Designing a nanobody against a DUF3024 protein

The starting design is a nanobody that sits against strands and adjoining loops of a DUF3024 domain-containing protein from Ferrovum myxofaciens. All structures and binding outcomes here are computed predictions, not measurements.

Target: MERYPHPNEVDFKRIQKKLSERCRYRYVSPEVHSIPGGYEVRSPCCSRNIDKTGGTIDIARIEFNRESGTWQLYRKDHSHGTWCLESEFETLPLLLTVLNQDKHRKFWP

Starting nanobody: DVQLQESGGGLVQAGGSLRLSCAASGSIDSIKLFGWWRQAPGKEREFVARILNRKFTRLADSVKGRFTISIDSAENTLALQMNRLKPEDTAVYYCFARTSRDYWGQGTQVTVSS

A model of the two together, with the target as the first chain:
Amino acid sequence: MERYPHPNEVDFKRIQKKLSERCRYRYVSPEVHSIPGGYEVRSPCCSRNIDKTGGTIDIARIEFNRESGTWQLYRKDHSHGTWCLESEFETLPLLLTVLNQDKHRKFWP
Amino acid sequence: DVQLQESGGGLVQAGGSLRLSCAASGSIDSIKLFGWWRQAPGKEREFVARILNRKFTRLADSVKGRFTISIDSAENTLALQMNRLKPEDTAVYYCFARTSRDYWGQGTQVTVSS
């Protein structure tokens, strides 16, 4: 079976669309950026504890691991400036559902 | 930390069966992905099977229909049932667990004679 490379346009647009559905509480749209092996999600930041000048903050990193066939969701540890693997999913839609819900407030400010 | 201990390897004739086990201990509640990789002499390590979030299984195409992966939640033991073994299945089989870090077992030798 042919490899499914990342980043790619289809999944980029899928991520953008799904994350835009989260914005009903606020008029602030998250930014999606392609990176080697995946995608990064950033949001405008109003918290002076994270960005005192007001800009974008790192929210999540989404990668596909071809060895295990899993979608990996990373959260940003702002205290250490590192990405931490939070969870893995069989499918991208399931990952995006969990990211949008953010039940434990691990991603969105 | 997670500790992994494989067992069940050995020598078997082609067409035979073996069952590998991997007992996990330590911070086992944090395991997100639990699986088996293998490495034949002179080759790169290759994926065999995994269970994601104790629920979603995946097997490599080369072993589908012959191998079955399962987990015993009470004992946190990962099992690989290998049926209709072929000489091509000869390798060291490694148990693997992923939390925030990757953990590998020491490996168990499986040898399939023709």
């Amino acid at each position: 079976m042919e490899r499914y490379p990342h980043p790619n346009e289809v999944d980029f647009k899928r991520i953008q669309k799904k994350l835009s559905e989260r914005c009903r509480y606020r008029y602030v749209s998250p930014e999606v950026h392609s990176i080697p092996g995946g995608y990064e999600v950033r949001s405008p930041c109003c918290s002076r504890n994270i960005d005192k000048t007001g800009g974008t903050i790192d929210i999540a990193r989404i990668e596909f691991n071809r060895e295990s066939g899993t979608w990996q969701l990373y959260r940003k540890d702002h205290s250490h400036g590192t990405w931490c693997l939070e969870s893995e999913f069989e499918t991208l839609p399931l990952l995006l559902t969990v990211l949008n819900q953010d039940k434990h407030r691990k991603f969105w400010p | 930390d997670v500790q992994l201990q494989e067992s069940g390897g050995g020598l078997v004739q082609a067409g035979g069966s073996l069952r590998l086990s991997c007992a996990a201990s330590g911070s086992i509640d944090s395991i997100k992905l639990f699986g088996w990789w293998r490495q034949a002499p002179g080759k790169e390590r290759e994926f065999v099977a995994r269970i994601l979030n104790r629920k979603f299984t995946r097997l490599a195409d080369s072993v589908k229909g012959r191998f079955t992966i399962s987990i015993d939640s009470a004992e946190n033991t990962l099992a690989l049932q290998m049926n209709r073994l072929k000489p091509e299945d000869t390798a060291v089989y490694y148990c693997f667990a992923r939390t925030s870090r990757d953990y590998w077992g020491q490996g168990t030798q499986v040898t399939v004679s023709s």

Numbering is sequential along each chain, not by an antibody scheme. In the nanobody's CDR2, R50 hydrogen-bonds to the backbone of target S68 and G69 and forms a salt bridge with E90. L52 lies against target T70, E88, F89 and E90, N53 hydrogen-bonds to the backbone of E88, F56 rests on E90, and R58 rests on G69. In CDR3, R98 touches target L85 and pairs with E88. Framework W37 and R45 meet target E67, by packing and a salt bridge respectively.

Each step mutates the running best nanobody and is compared with it.

Does the variant with K to I at position 32 and R to I at position 58 retain less affinity for the target than the running best?

Prediction: Yes, much less. K32 in CDR1 grazes target E86, S87 and E88, while R58 rests on G69. With isoleucines there, no reliable pose emerges. Losing both positive charges beside an acidic surface may matter, though the mutations cannot be judged separately. The starting design stays.

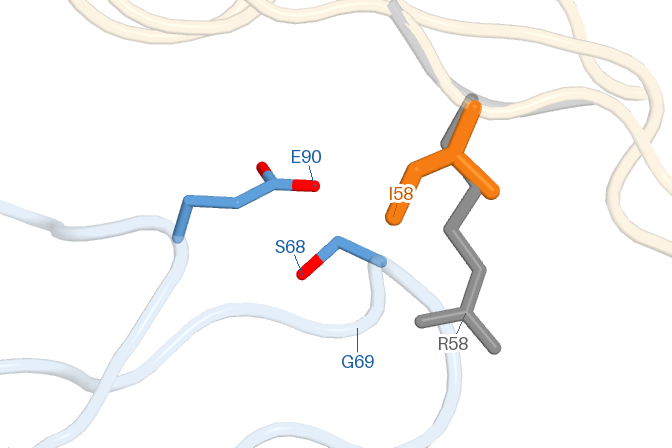
R to I at position 58 near target S68, G69 and E90, overlaid on the earlier pose, with the old side chain gray, the new one orange and target residues blue. Each close-up shows one of several predicted models, with close polar atoms joined by dashes; the description keeps to bonds found in a majority of the models.

For R to T at position 50 with N to F at position 53, which way does binding move?

Prediction: Sharply downward, and the variant has no dependable placement. Threonine is too short and uncharged to copy the bonds from R50 to target S68, G69 and E90. Phenylalanine has no polar group to replace that of N53 near the E88 backbone. Either loss could explain the result.

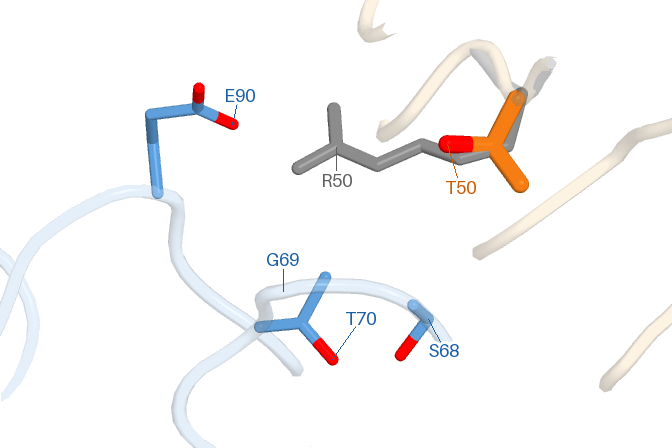
R to T at position 50, overlaid on the earlier pose beside target S68, G69, T70 and E90.

Is L to E at position 33 with F to I at position 56 a help, a hindrance, or neither?

Prediction: A major hindrance. L33 in CDR1 brushes target S68, T70 and E88, and F56 covers E90. The variant finds no convincing fit, perhaps because the new glutamate repels E88 or because isoleucine lacks the ring's broad face.

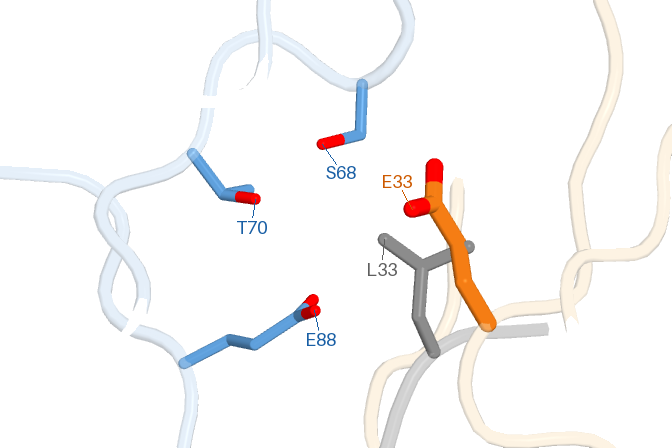
L to E at position 33, with target S68, T70 and E88.

How would you characterise the effect of L to F at position 33 with L to S at position 52?

Prediction: Strongly unfavourable, leaving the binding position unresolved. Serine offers little of the surface that L52 spreads over target T70 and E88 through E90. A larger ring at the lightly touching position 33 does not make up for it, and may add crowding.

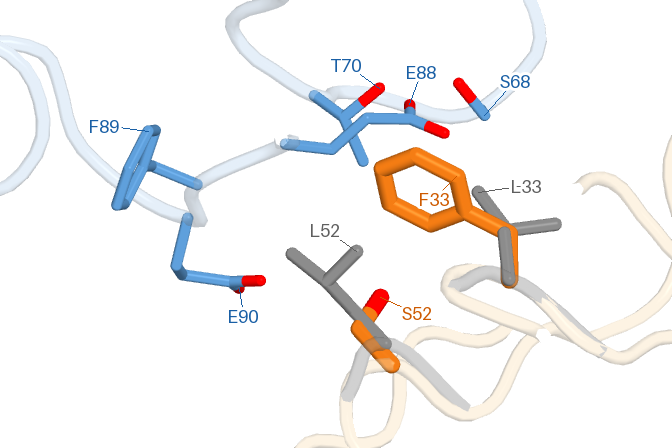
L to S at position 52 and L to F at position 33, overlaid on the earlier pose near target T70, E88, F89 and E90.

Would L to I at position 52 with F to R at position 56 make a stronger or a weaker candidate?

Prediction: Much weaker, it seems. Isoleucine keeps leucine's greasy character, and arginine could in principle pair with target E90, where F56 rests. Yet no trustworthy pose results, so side-chain shape may count for more here than chemical class.

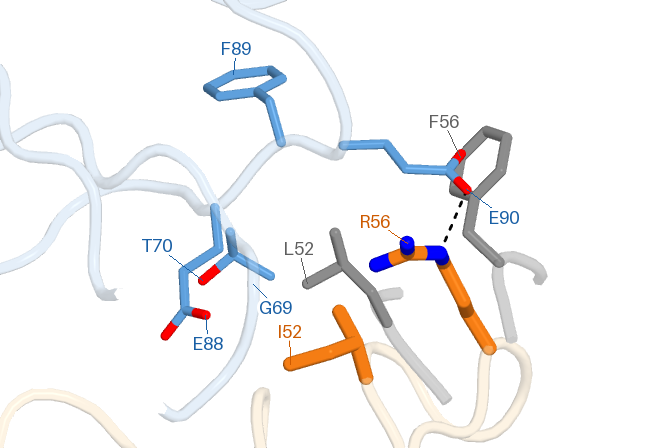
L to I at position 52 and F to R at position 56, with target T70, E88, F89 and E90.

Does the variant with L to Y at position 33 and R to W at position 58 retain less affinity than the running best?

Prediction: Yes, far less. Large aromatics replace a leucine that just reaches target S68, T70 and E88 and a flexible arginine lying on G69. The variant cannot be placed with confidence; the rings may be hard to accommodate.

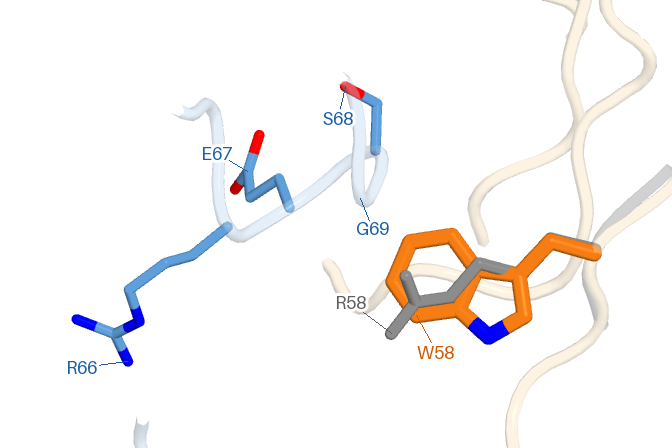
R to W at position 58, overlaid on the earlier pose near target R66, E67, S68 and G69.

In which direction does binding change with L to M at position 52 and F to W at position 56?

Prediction: Steeply downward. Both original residues touch target E90, and L52 also covers T70, E88 and F89. The replacements remain hydrophobic, but no clear pose survives. This patch may fit too closely for a longer chain or a wider ring.

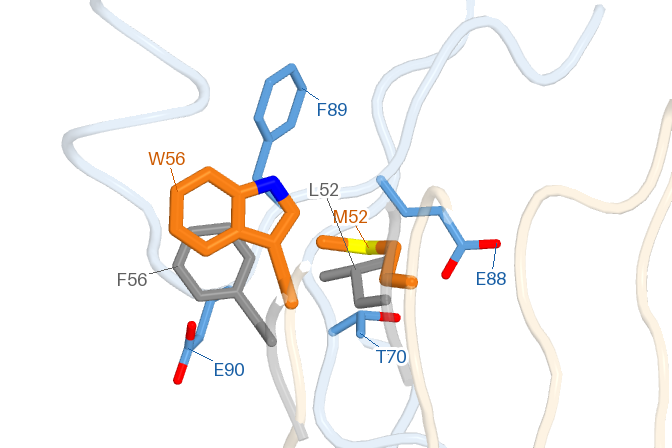
L to M at position 52 and F to W at position 56, with target T70, E88, F89 and E90.

What is the verdict on K to M at position 32 with R to K at position 58: help, hindrance, or neither?

Prediction: A large help, and this variant becomes the running best. Where K32 only skims the target, M32 settles against L85, E86 and S87. Its flexible, nonpolar chain plausibly suits L85 and the strand beside it. K58 keeps a positive charge but only grazes S68 and G69, a lighter touch than R58 makes. The contacts point to methionine, although neither mutation is tested alone.

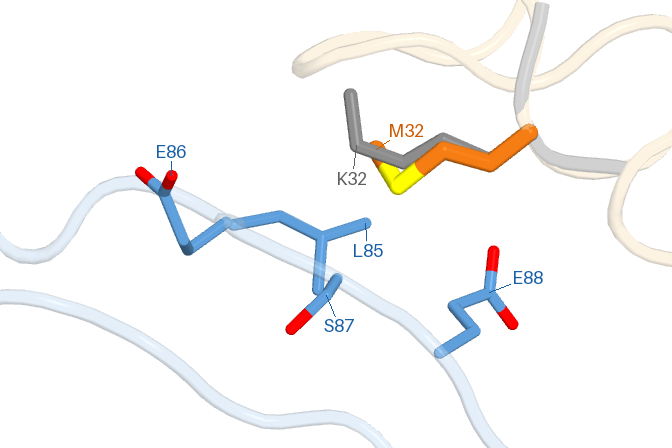
K to M at position 32, with target L85, E86, S87 and E88.

What is the effect on binding of R to K at position 98 with T to W at position 99?

Prediction: Very unfavourable, with no credible pose. In the running best, R98 hydrogen-bonds to target S68 as well as touching L85 and pairing with E88, while T99 brushes L85. Lysine keeps the charge but lacks arginine's forked tip, which may be needed to reach both polar partners. The tryptophan could also be too bulky.

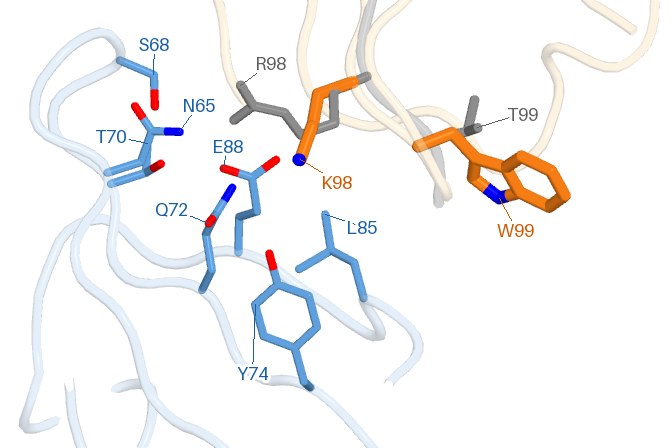
R to K at position 98 and T to W at position 99, overlaid on the earlier pose near target S68, L85 and E88.

Is the variant with R to P at position 98 and S to D at position 100 a stronger or a weaker candidate?

Prediction: Considerably weaker, it seems, and its placement is uncertain. Proline cannot reproduce the bonds from R98 to target S68 and E88, and it constrains the loop. Aspartate puts a negative charge where S100 lightly meets hydrophobic L85. Both are plausible costs.

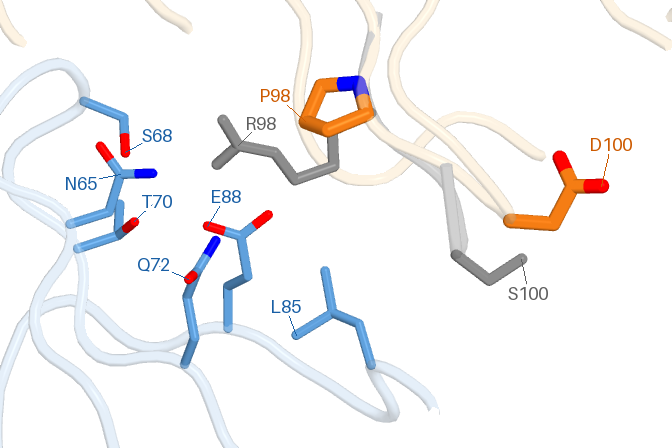
R to P at position 98 and S to D at position 100, overlaid on the earlier pose near target S68, L85 and E88.

Does the variant with R to N at position 101 and D to N at position 102 retain less affinity than the running best?

Prediction: No, it holds more, and becomes the new running best. Neither CDR3 position keeps a steady contact with the target, before or after, and the salt bridge from binder R45 to target E67 disappears. The contacts do not explain the gain; an indirect effect on loop shape is possible.

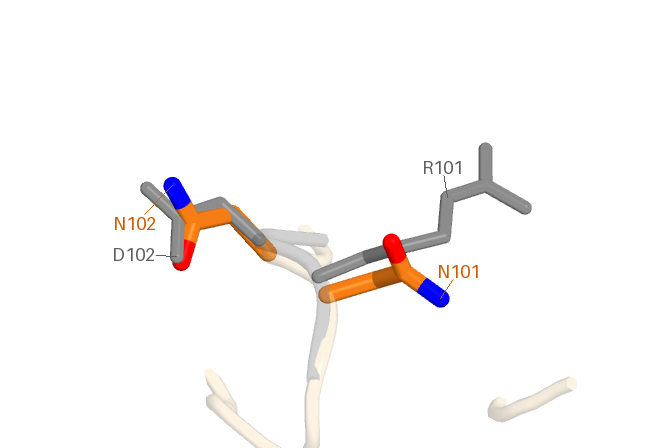
R to N at position 101 and D to N at position 102, with no target residue near enough to draw.

Which way does binding go with L to I at position 33 and R to P at position 50?

Prediction: Far downward. L33 now lies against target E88, and R50 still holds S68, G69 and E90. The variant yields no settled pose. Proline cannot make arginine's bonds and may distort the nanobody's strand, while isoleucine's different branching could also contribute.

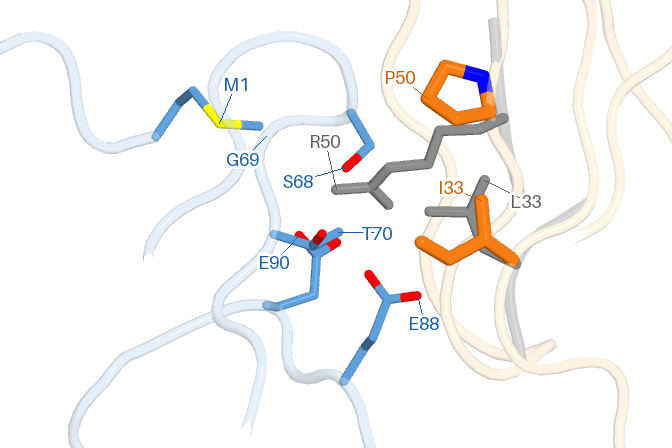
R to P at position 50 and L to I at position 33, overlaid on the earlier pose near target S68, G69, E88 and E90.

Does F to Y at position 56 with K to I at position 58 help, hinder, or do neither?

Prediction: It hinders greatly. Y56 rests on target E90 just as F56 does, and I58 packs against M1 and E90, where K58 only skims M1 and S68. Elsewhere, binder W37 loses its contact with target E67. That loss, or the missing positive charge, may outweigh the new packing.

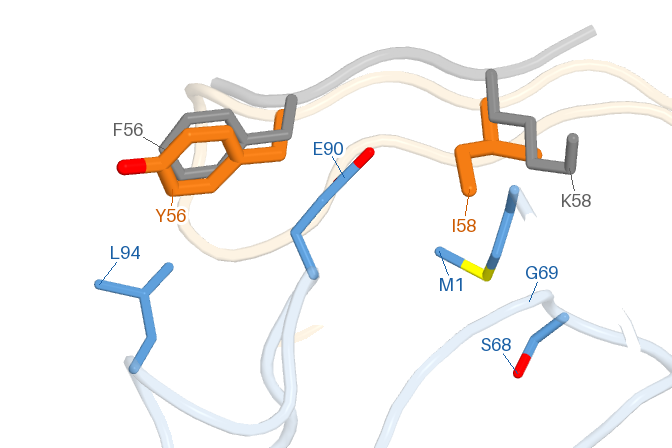
K to I at position 58 and F to Y at position 56, with target M1, S68, G69 and E90.

How is binding affected by L to S at position 33 with S to F at position 100?

Prediction: Very unfavourably. Serine gives up much of the surface that L33 presents to target E88. Phenylalanine might seem a good partner for L85, which S100 just reaches, but the variant has no reliable pose to show any such contact.

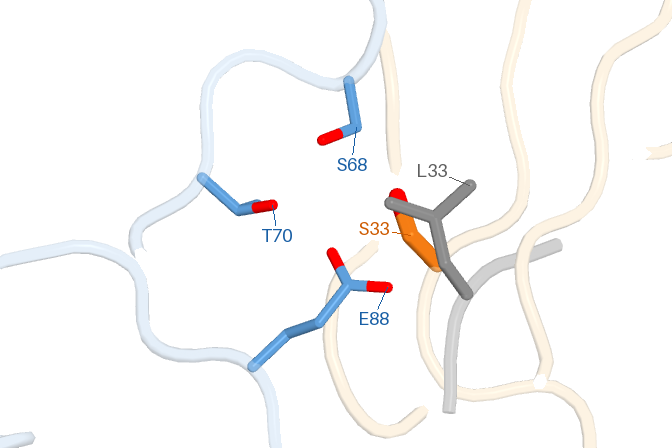
L to S at position 33, with target S68, T70 and E88.

Would M to R at position 32 with L to T at position 52 give a stronger or a weaker candidate?

Prediction: A far weaker one, it seems. R32 keeps methionine's contacts with target L85, E86 and S87 and adds hydrogen bonds to the L85 and E86 backbone. Binder R54 newly meets target F89, F56 meets L94, and S100 bonds to the L85 backbone. However, T52 touches only E88, giving up T70, F89 and E90. The added contacts may reflect a shifted fit that cannot replace leucine's packing.

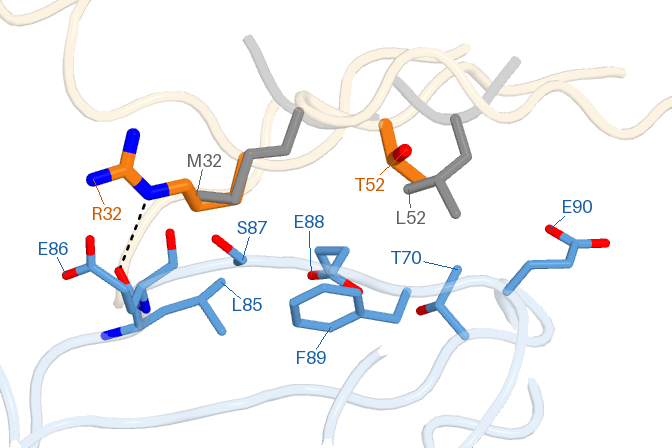
M to R at position 32 and L to T at position 52, with target T70 and L85 through E90.

Does the variant with L to R at position 52 and R to Y at position 98 retain less affinity than the running best?

Prediction: Yes, a great deal less, with no convincing pose. A long, charged chain replaces the leucine nestled against target T70 and E88 through E90. Tyrosine, meanwhile, cannot form the salt bridge that R98 makes with E88. Either change could unseat the nanobody.

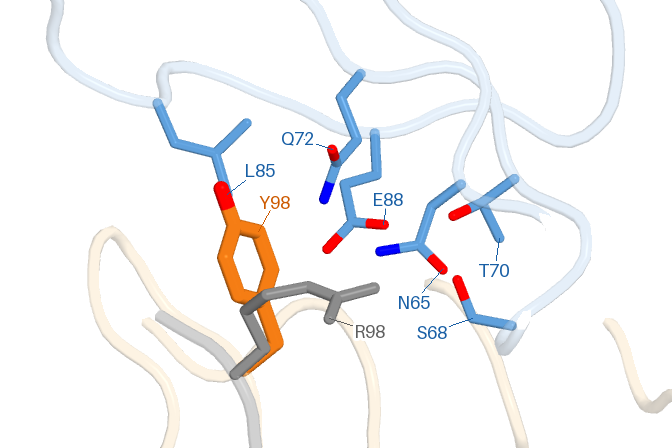
R to Y at position 98, overlaid on the earlier pose near target S68, L85 and E88.

For L to K at position 33 with L to Y at position 52, what is the direction of any change in binding?

Prediction: Sharply downward. Both leucines lie against target E88, with L52 also reaching T70, F89 and E90. Lysine could complement the nearby acids, yet no dependable pose appears. A buried charge or an oversized ring may disrupt the shared patch.

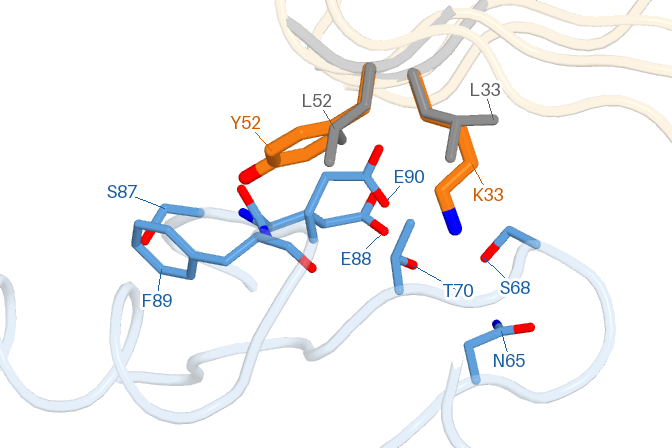
L to Y at position 52 and L to K at position 33, overlaid on the earlier pose near target T70, E88, F89 and E90.

The overall best design carries K to M at position 32, R to K at position 58, R to N at position 101 and D to N at position 102. It is predicted to bind far better than the start, with moderate confidence in the modelled interface.

Final nanobody: DVQLQESGGGLVQAGGSLRLSCAASGSIDSIMLFGWWRQAPGKEREFVARILNRKFTKLADSVKGRFTISIDSAENTLALQMNRLKPEDTAVYYCFARTSNNYWGQGTQVTVSS

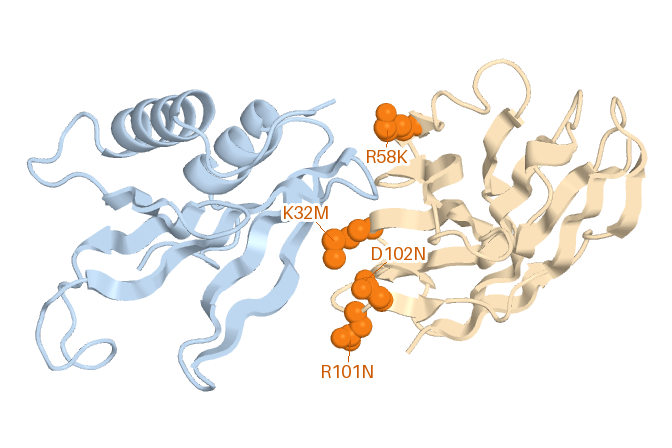
The whole final complex, with the target pale blue, the binder pale orange and side chains that differ from the start as orange spheres.

What does this target want from a binder?

The predictions favour arginines at binder positions 50 and 98, each pairing with a target glutamate (E90 and E88 respectively) while hydrogen-bonding around S68. They favour close nonpolar packing along target L85 through E90, supplied by M32, L33, L52 and F56, with N53 bonding to the E88 backbone. Framework W37 and F47 cover target E67. The best design also has lysine at 58 and neutral asparagines at 101 and 102, whose roles are less clear.

The predictions argue against replacing either arginine, reshaping the side chains at 33, 52 or 56 even conservatively, putting hydrophobic residues at 58, or adding bulk at 99 and 100. Because all mutations come in pairs, these preferences are inferences about each position, and extra contacts alone do not ensure better predicted binding.